Substitutions at a nanobody interface

The target was a DUF6894 domain-containing protein from Alphaproteobacteria.

Target sequence: MPYYSFDLVVGEEFKNQGGIILEDIEVASDRADQLACELSQVKPELQQRGCAVRVTDRDQNEVYRTPLDPVPAWQR

Starting nanobody, numbered sequentially: QVQLQESGGGLVQAGGSLRLSCAASERTSSIKKMGWFRQAPGREREFLAQIFLRSGFAYYAESVKDRTTISRDNAKNTVYLEMNNLNADDTGIYFCAAEEYISYRTNERKYYWGQGTQVTVSS

Backbone model:
């Protein structure tokens, strides 16, 4: 089963949140979405800074990204 | 093409509750989440809640989270919004929305909106 790593993206910085073996990218994307929502609730100031959660694979390729503040994406 | 149909709007007394439904014309595995918005007269459209369809994880706007519940019934391709303790500021048009995730490589998403349902709160 593939390995995925999760980072909090703050400006140009990446703050590792850990990694885990998950079934596939769909499961990893669900975990990233949940983490982004949880971080938004704990640290609401990060929403206005354009922060995101990104998922990288074993080769450090970015395979998914989700913003902490979902509202602008809905309104596009 | 996904079409969204809201129902359950109408006149509600202050202090009462609303329960809205949003039926999707079809469900594809690529739809990751659905959500609810509202627009009061003279104001911008406001996010209320979203739910991730696979996990059931819900996320709420801070202003309404203490009295709002979003839920889903995947078998019926339907999501629900329940809001309690209504007041006049809750009057507006309530919109259902869905997000389809097109590509994990490009992070491409597509958004669908319902026509909206009117909720009017009387004093």
């Amino acid at each position: 089963m593939p390995y995925y790593s999760f980072d909090l993206v703050v400006g140009e910085e990446f703050k590792n949140q850990g990694g885990i073996i998950l079934e596939d990218i769909e499961v990893a994307s669900d975990r990233a979405d949940q983490l982004a929502c949880e971080l938004s609730q704990v640290k609401p100031e990060l929403q206005q800074r354009g922060c995101a959660v990104r998922v990288t694979d074993r080769d450090q390729n970015e395979v998914y990204r989700t913003p902490l503040d979902p509202v602008p994406a809905w309104q596009r | 093409q996904v079409q969204l149909q809201e129902s359950g709007g109408g006149l509600v007394q202050a202090g009462g509750s609303l329960r809205l439904s949003c039926a999707a014309s079809e469900r594809t595995s690529s739809i990751k989440k659905m959500g609810w918005f509202r627009q009061a007269p003279g104001r911008e459209r406001e996010f209320l809640a979203q739910i991730f369809l696979r996990s059931g994880f819900a996320y709420y706007a801070e202003s309404v989270k203490d009295r709002t519940t979003i839920s889903r019934d995947n078998a019926k391709n339907t999501v629900y919004l329940e809001m309690n303790n209504l007041n006049a500021d809750d009057t507006g048009i309530y919109f259902c929305a869905a997000e389809e995730y097109i590509s994990y490589r490009t992070n491409e998403r597509k958004y669908y909106w319902g026509q909206g349902t009117q909720v009017t709160v009387s004093s």

Every gain, loss and tie described here, like every structure, was computed rather than measured.

1. We began with T28S/K32R in CDR1. Binder T28 had no steady contact, while K32 hydrogen-bonded to target S29 and formed salt bridges with D30 and D33. Predicted association deteriorated. Arginine kept those bridges, but the pose shifted and binder R54 lost its own bridge to target D30, perhaps because the larger side chain needed room.

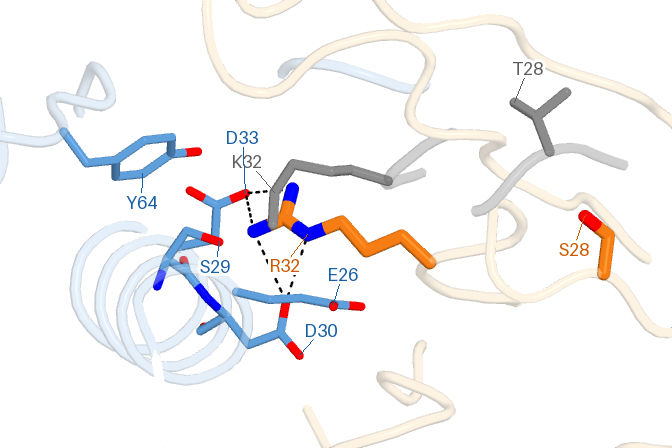
T28S/K32R near target S29, D30 and D33, with old side chains gray, new ones orange and target residues blue. The close-ups each come from a single predicted structure, whose polar contacts are dashed; some don't hold up in repeat predictions, and the text doesn't count them.

2. A97Y/Y111F changed two CDR3 residues that lay against target W74, with Y111 also touching A73. This made for a worse predicted binder. Both new rings met target P72 instead, and binder K33, Q50 and E99 lost W74 too. Added bulk may have displaced the tryptophan.

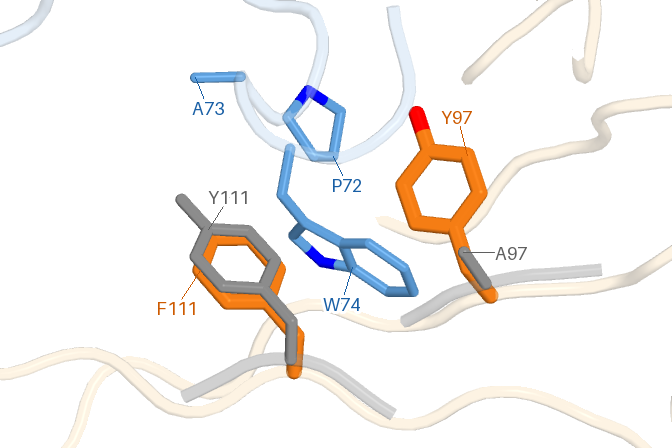
A97Y/Y111F with target P72, A73 and W74.

3. K32H/N107L replaced the salt-bridging lysine and a CDR3 asparagine bonded to the backbone of target R65. Computed binding was greatly diminished. No reliable pose emerged, so we can only suspect the loss of charge and hydrogen bonding.

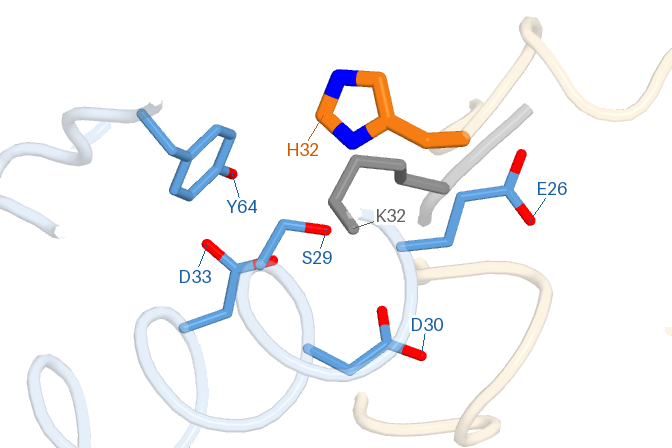
K32H near target S29, D30 and D33.

4. Y101I/N107Q altered that asparagine and a CDR3 tyrosine resting on target Y64. Predicted affinity increased, and this design became the parent. Isoleucine only grazed Y64, while glutamine kept the R65 backbone bond, packed against target V63 and Y64, and hydrogen-bonded to E62. Its longer reach may have helped, though neither substitution was tested alone.

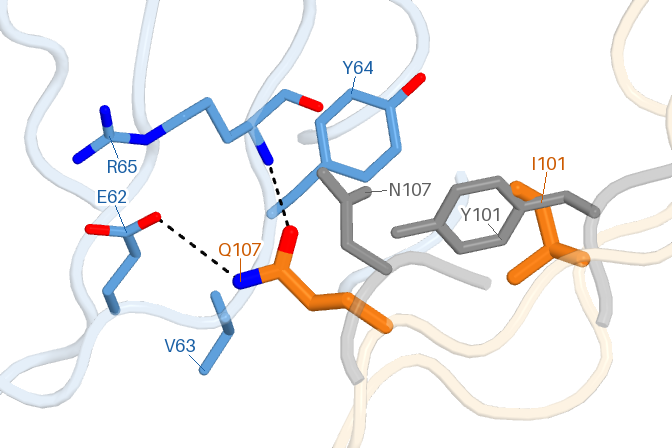
Y101I/N107Q beside target E62, V63, Y64 and R65.

5. Q107G/R109K changed two CDR3 residues bonded to the target R65 backbone, Q107 also reaching E62 through Y64. Modelled association deteriorated sharply. Glycine made no lasting contact, and lysine turned to target D33 and Y64. Binder F47 lost target W74 and binder Q50 lost P70, suggesting a disturbance well beyond the loop.

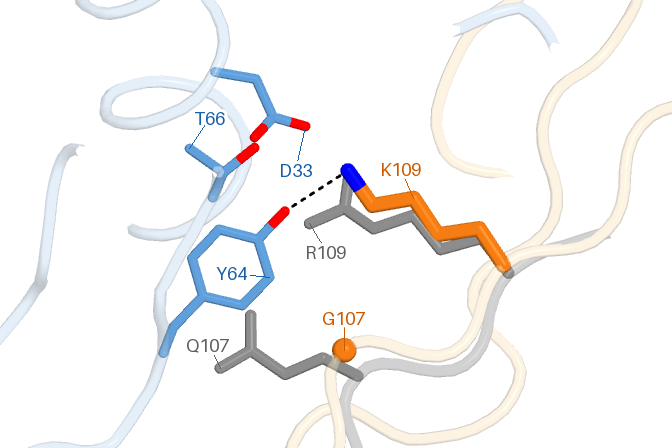
Q107G/R109K near target D33, Y64 and T66, with the old binder laid onto the new pose.

6. K32R/R109K swapped two positive residues: K32, which met target S29, D30, D33 and Y64, and R109, on the R65 backbone. The result was a much worse predicted binder. Arginine kept the salt bridges, while lysine merely brushed Y64. The contacts with target W74 and P70 lost in design 5 went again, so preserving charge apparently did not preserve fit.

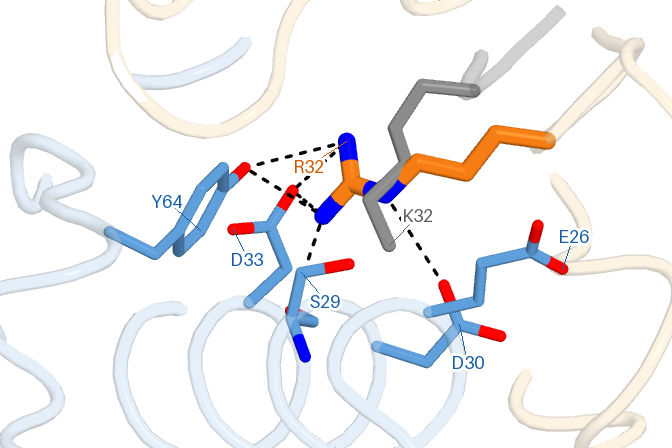
K32R near target S29, D30, D33 and Y64.

7. F52L/Q107G replaced a CDR2 ring lying on target D33 and the glutamine bonded to E62 and R65. Predicted binding appeared essentially unaffected, and the parent stayed. Leucine covered target D33 and Q34, and binder Y59 regained C37 and Q41. Glycine again had no steady partner, so either the glutamine was dispensable here or these gains offset its loss.

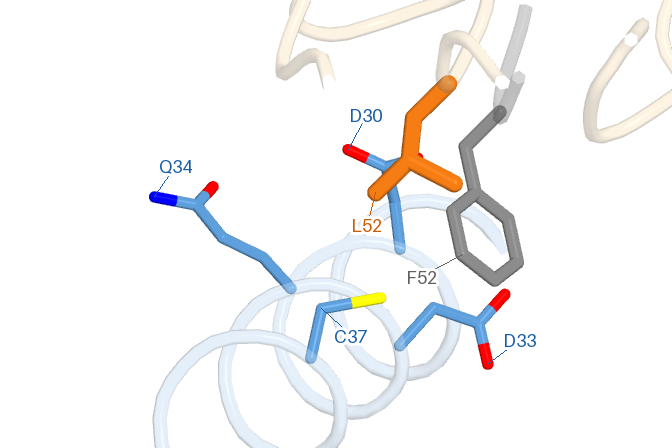
F52L near target D30, D33, Q34 and C37.

8. K32R/Y111H changed the lysine at target D30 and D33 and the tyrosine on A73 and W74. This variant's computed affinity fell steeply. Histidine kept only W74. Arginine held its bridges, but binder R54 moved toward target E23 and D24, as in designs 1 and 6, hinting at a recurring rearrangement.

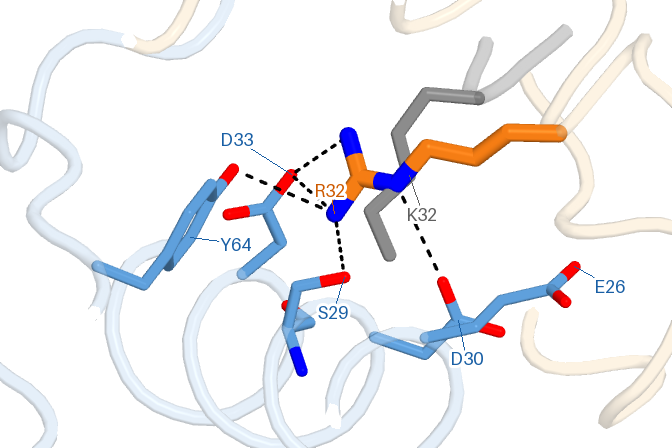
K32R with target S29, D30, D33 and Y64.

9. K32R/I101L paired the same lysine substitution with one at the isoleucine grazing target Y64. Predicted association deteriorated greatly. Leucine packed against Y64, but arginine lost both that contact and the hydrogen bond to target S29, and binder Q107 let go of E62. These losses may have outweighed the new packing.

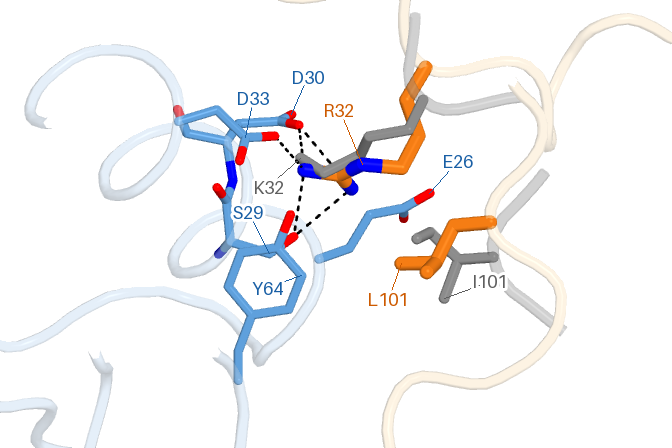
K32R/I101L near target S29, D30, D33 and Y64.

10. K32R/Q107G again altered the lysine at target D30 and D33, along with the glutamine spanning E62 to R65. It made for a far worse predicted binder. Arginine kept its bridges, glycine found no partner, and binder F47 and Q50 lost target W74 and P70. Since design 7 had tolerated glycine, arginine was the likelier cause.

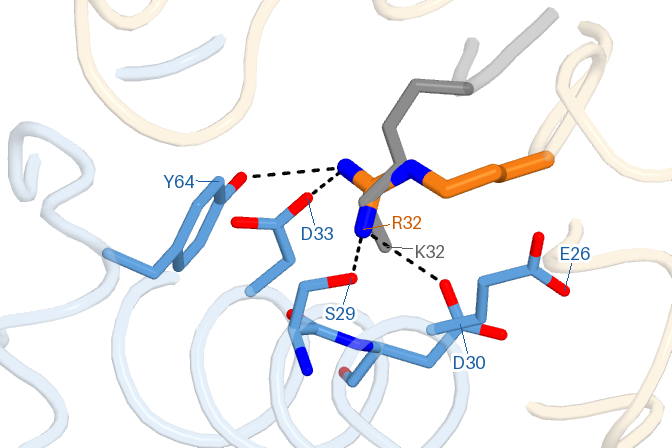
K32R beside target E26, S29, D30 and D33.

11. Y104R/Y111I replaced two CDR3 tyrosines. Y104 packed against target I25, E26, S29 and Y64 and hydrogen-bonded to S29, while Y111 lay on A73 and W74. Modelled binding was strongly diminished. Isoleucine retained W74, but arginine offered only a salt bridge to E26, probably a poor exchange for the ring's broad packing.

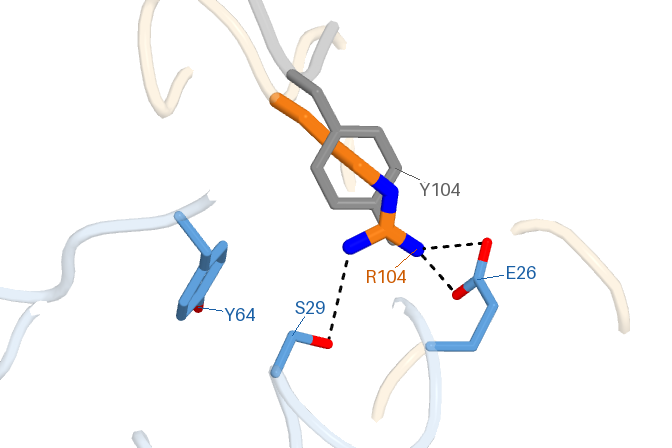
Y104R near target E26, S29 and Y64, with the old binder laid onto the new pose.

12. S55T/R109K changed a CDR2 serine with no steady contact and the arginine on the target R65 backbone. Predicted affinity increased, giving us a new parent. Threonine packed against target D30, and lysine only brushed R65. The added methyl group may have filled a gap, and lysine's poorer results in designs 5 and 6 evidently depended on the accompanying substitutions.

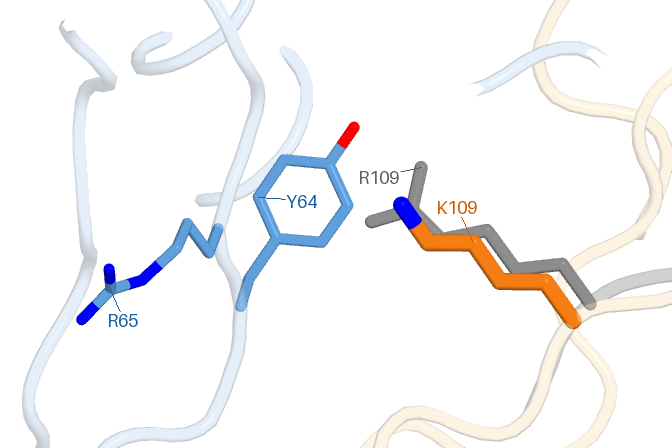
R109K beside target Y64 and R65.

13. Y104H/Q107H changed the tyrosine at target I25, E26, S29 and Y64, and the glutamine along E62 to R65. Computed association deteriorated. H104 kept I25 and Y64 and bonded to E26, but lost S29, while H107 reached only E62 and V63. The histidines may have covered too little surface.

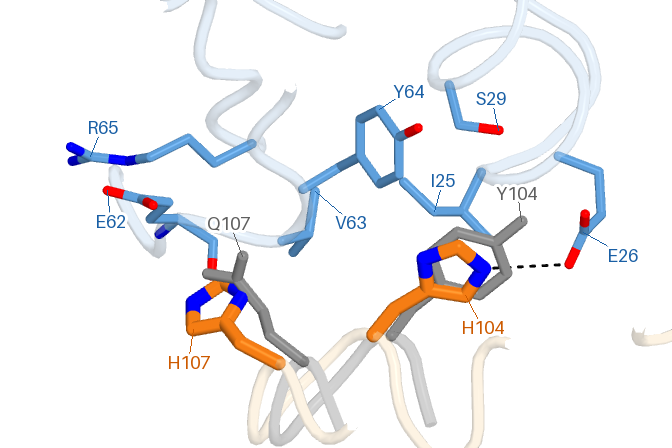
Y104H/Q107H near target I25, E26, S29 and E62 through R65.

14. F52H/A97K replaced the phenylalanine on target D33 and C37 and the alanine against W74. This made for a much worse predicted binder. Histidine lost C37, while lysine packed against W74 and bonded to its backbone. Polar groups may have been costly at these two packing sites.

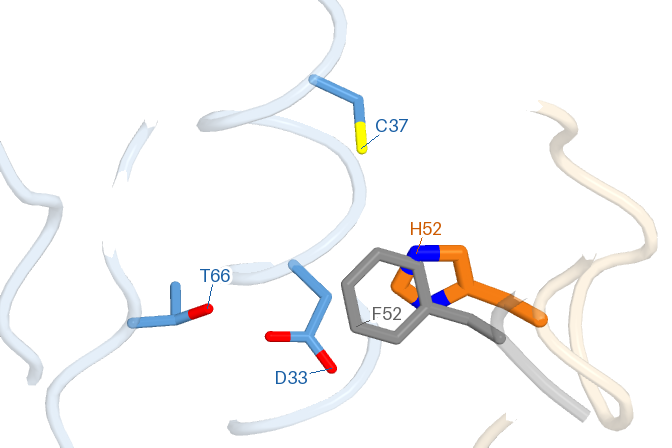
F52H near target D33, C37 and T66.

15. K32R/F52M changed the lysine at target D30 and D33 and the ring on D33 and C37. Predicted binding was sharply diminished. Methionine traded C37 for D30, and although arginine kept its bridges, binder R54 left target D30 for E23 and D24. That familiar movement again suggested the arginine fitted poorly.

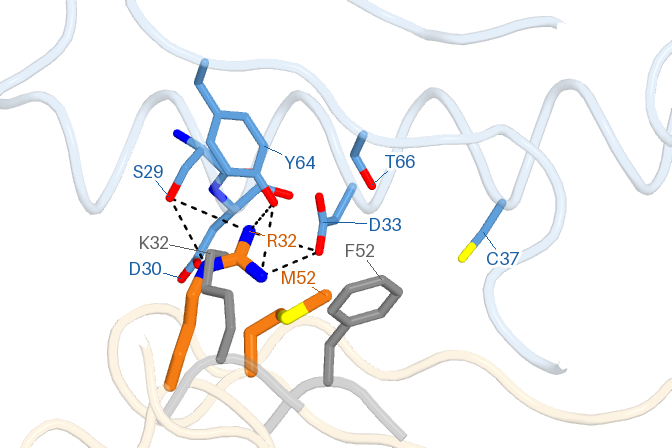
K32R/F52M near target S29, D30, D33 and C37.

16. T55H/A98F enlarged the threonine on target D30 and a CDR3 alanine just reaching W74. The variant's predicted affinity decreased greatly. Histidine only skimmed target D30, D33 and Q34, and phenylalanine got no better hold on W74. Weaker packing on D30 may have contributed, but the contacts did not explain so large a drop.

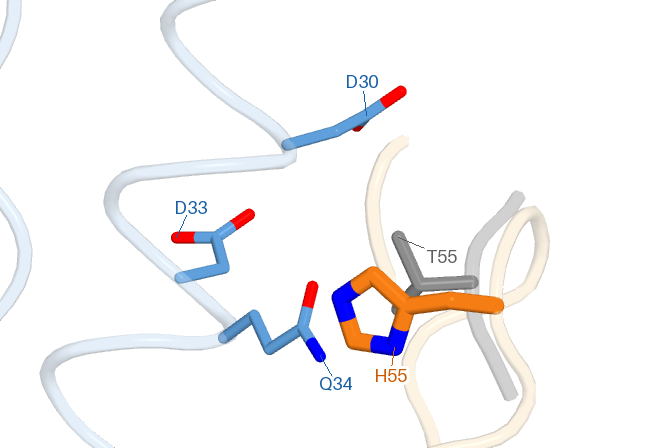
T55H near target D30, D33 and Q34.

17. K109E/Y111L changed the lysine brushing target R65 and the tyrosine on W74. Predicted association improved, and both substitutions were kept. Glutamate formed a salt bridge with target R76, while leucine packed against W74 and R76. Together they probably secured the target's C-terminal tail, though their separate contributions remained unknown.

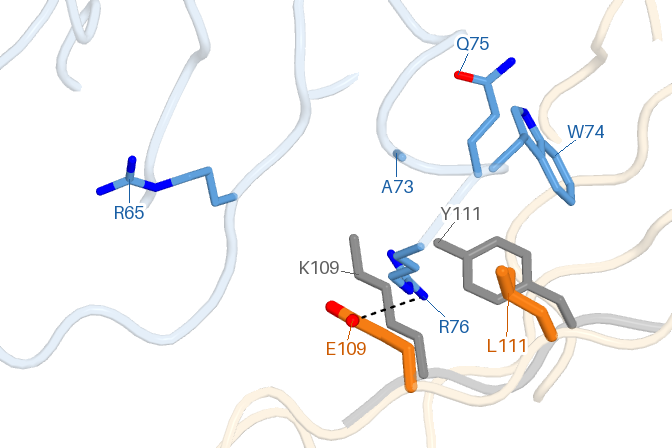
K109E/Y111L near target R65, W74 and R76.

Design 17 was the best overall, predicted to bind far better than the start. It carried S55T/Y101I/N107Q/R109E/Y111L.

Final sequence: QVQLQESGGGLVQAGGSLRLSCAASERTSSIKKMGWFRQAPGREREFLAQIFLRTGFAYYAESVKDRTTISRDNAKNTVYLEMNNLNADDTGIYFCAAEEIISYRTQEEKLYWGQGTQVTVSS

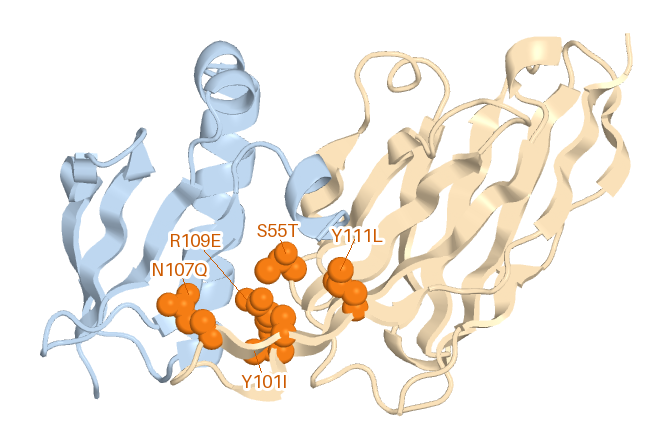
The final complex, with the target pale blue, the binder pale orange and side chains differing from the start as orange spheres.

So what does this target want? Along its acidic helix, the predictions favored lysine at binder position 32 for target D30 and D33, with binder R54 and a compact T55 against D30. They favored nonpolar phenylalanine or leucine at 52, and tyrosine at 104 for target I25, E26, S29 and Y64. Glutamine at 107 reached target E62, although one design held without it.

At the tail, the favored binder surrounded target W74 with K33, F37, F47, Q50, a small A97, E99 and L111, and covered P70 with F47, Q50 and Y59. Acidic residues at binder positions 99 and 109 paired with target R76.

The predictions argued against arginine or histidine at 32 and 104, and against bulky residues at 97 and 98. Every substitution came paired with another, so these remain inferences, best supported for K32R, which kept its salt bridges yet fared worse in every pairing.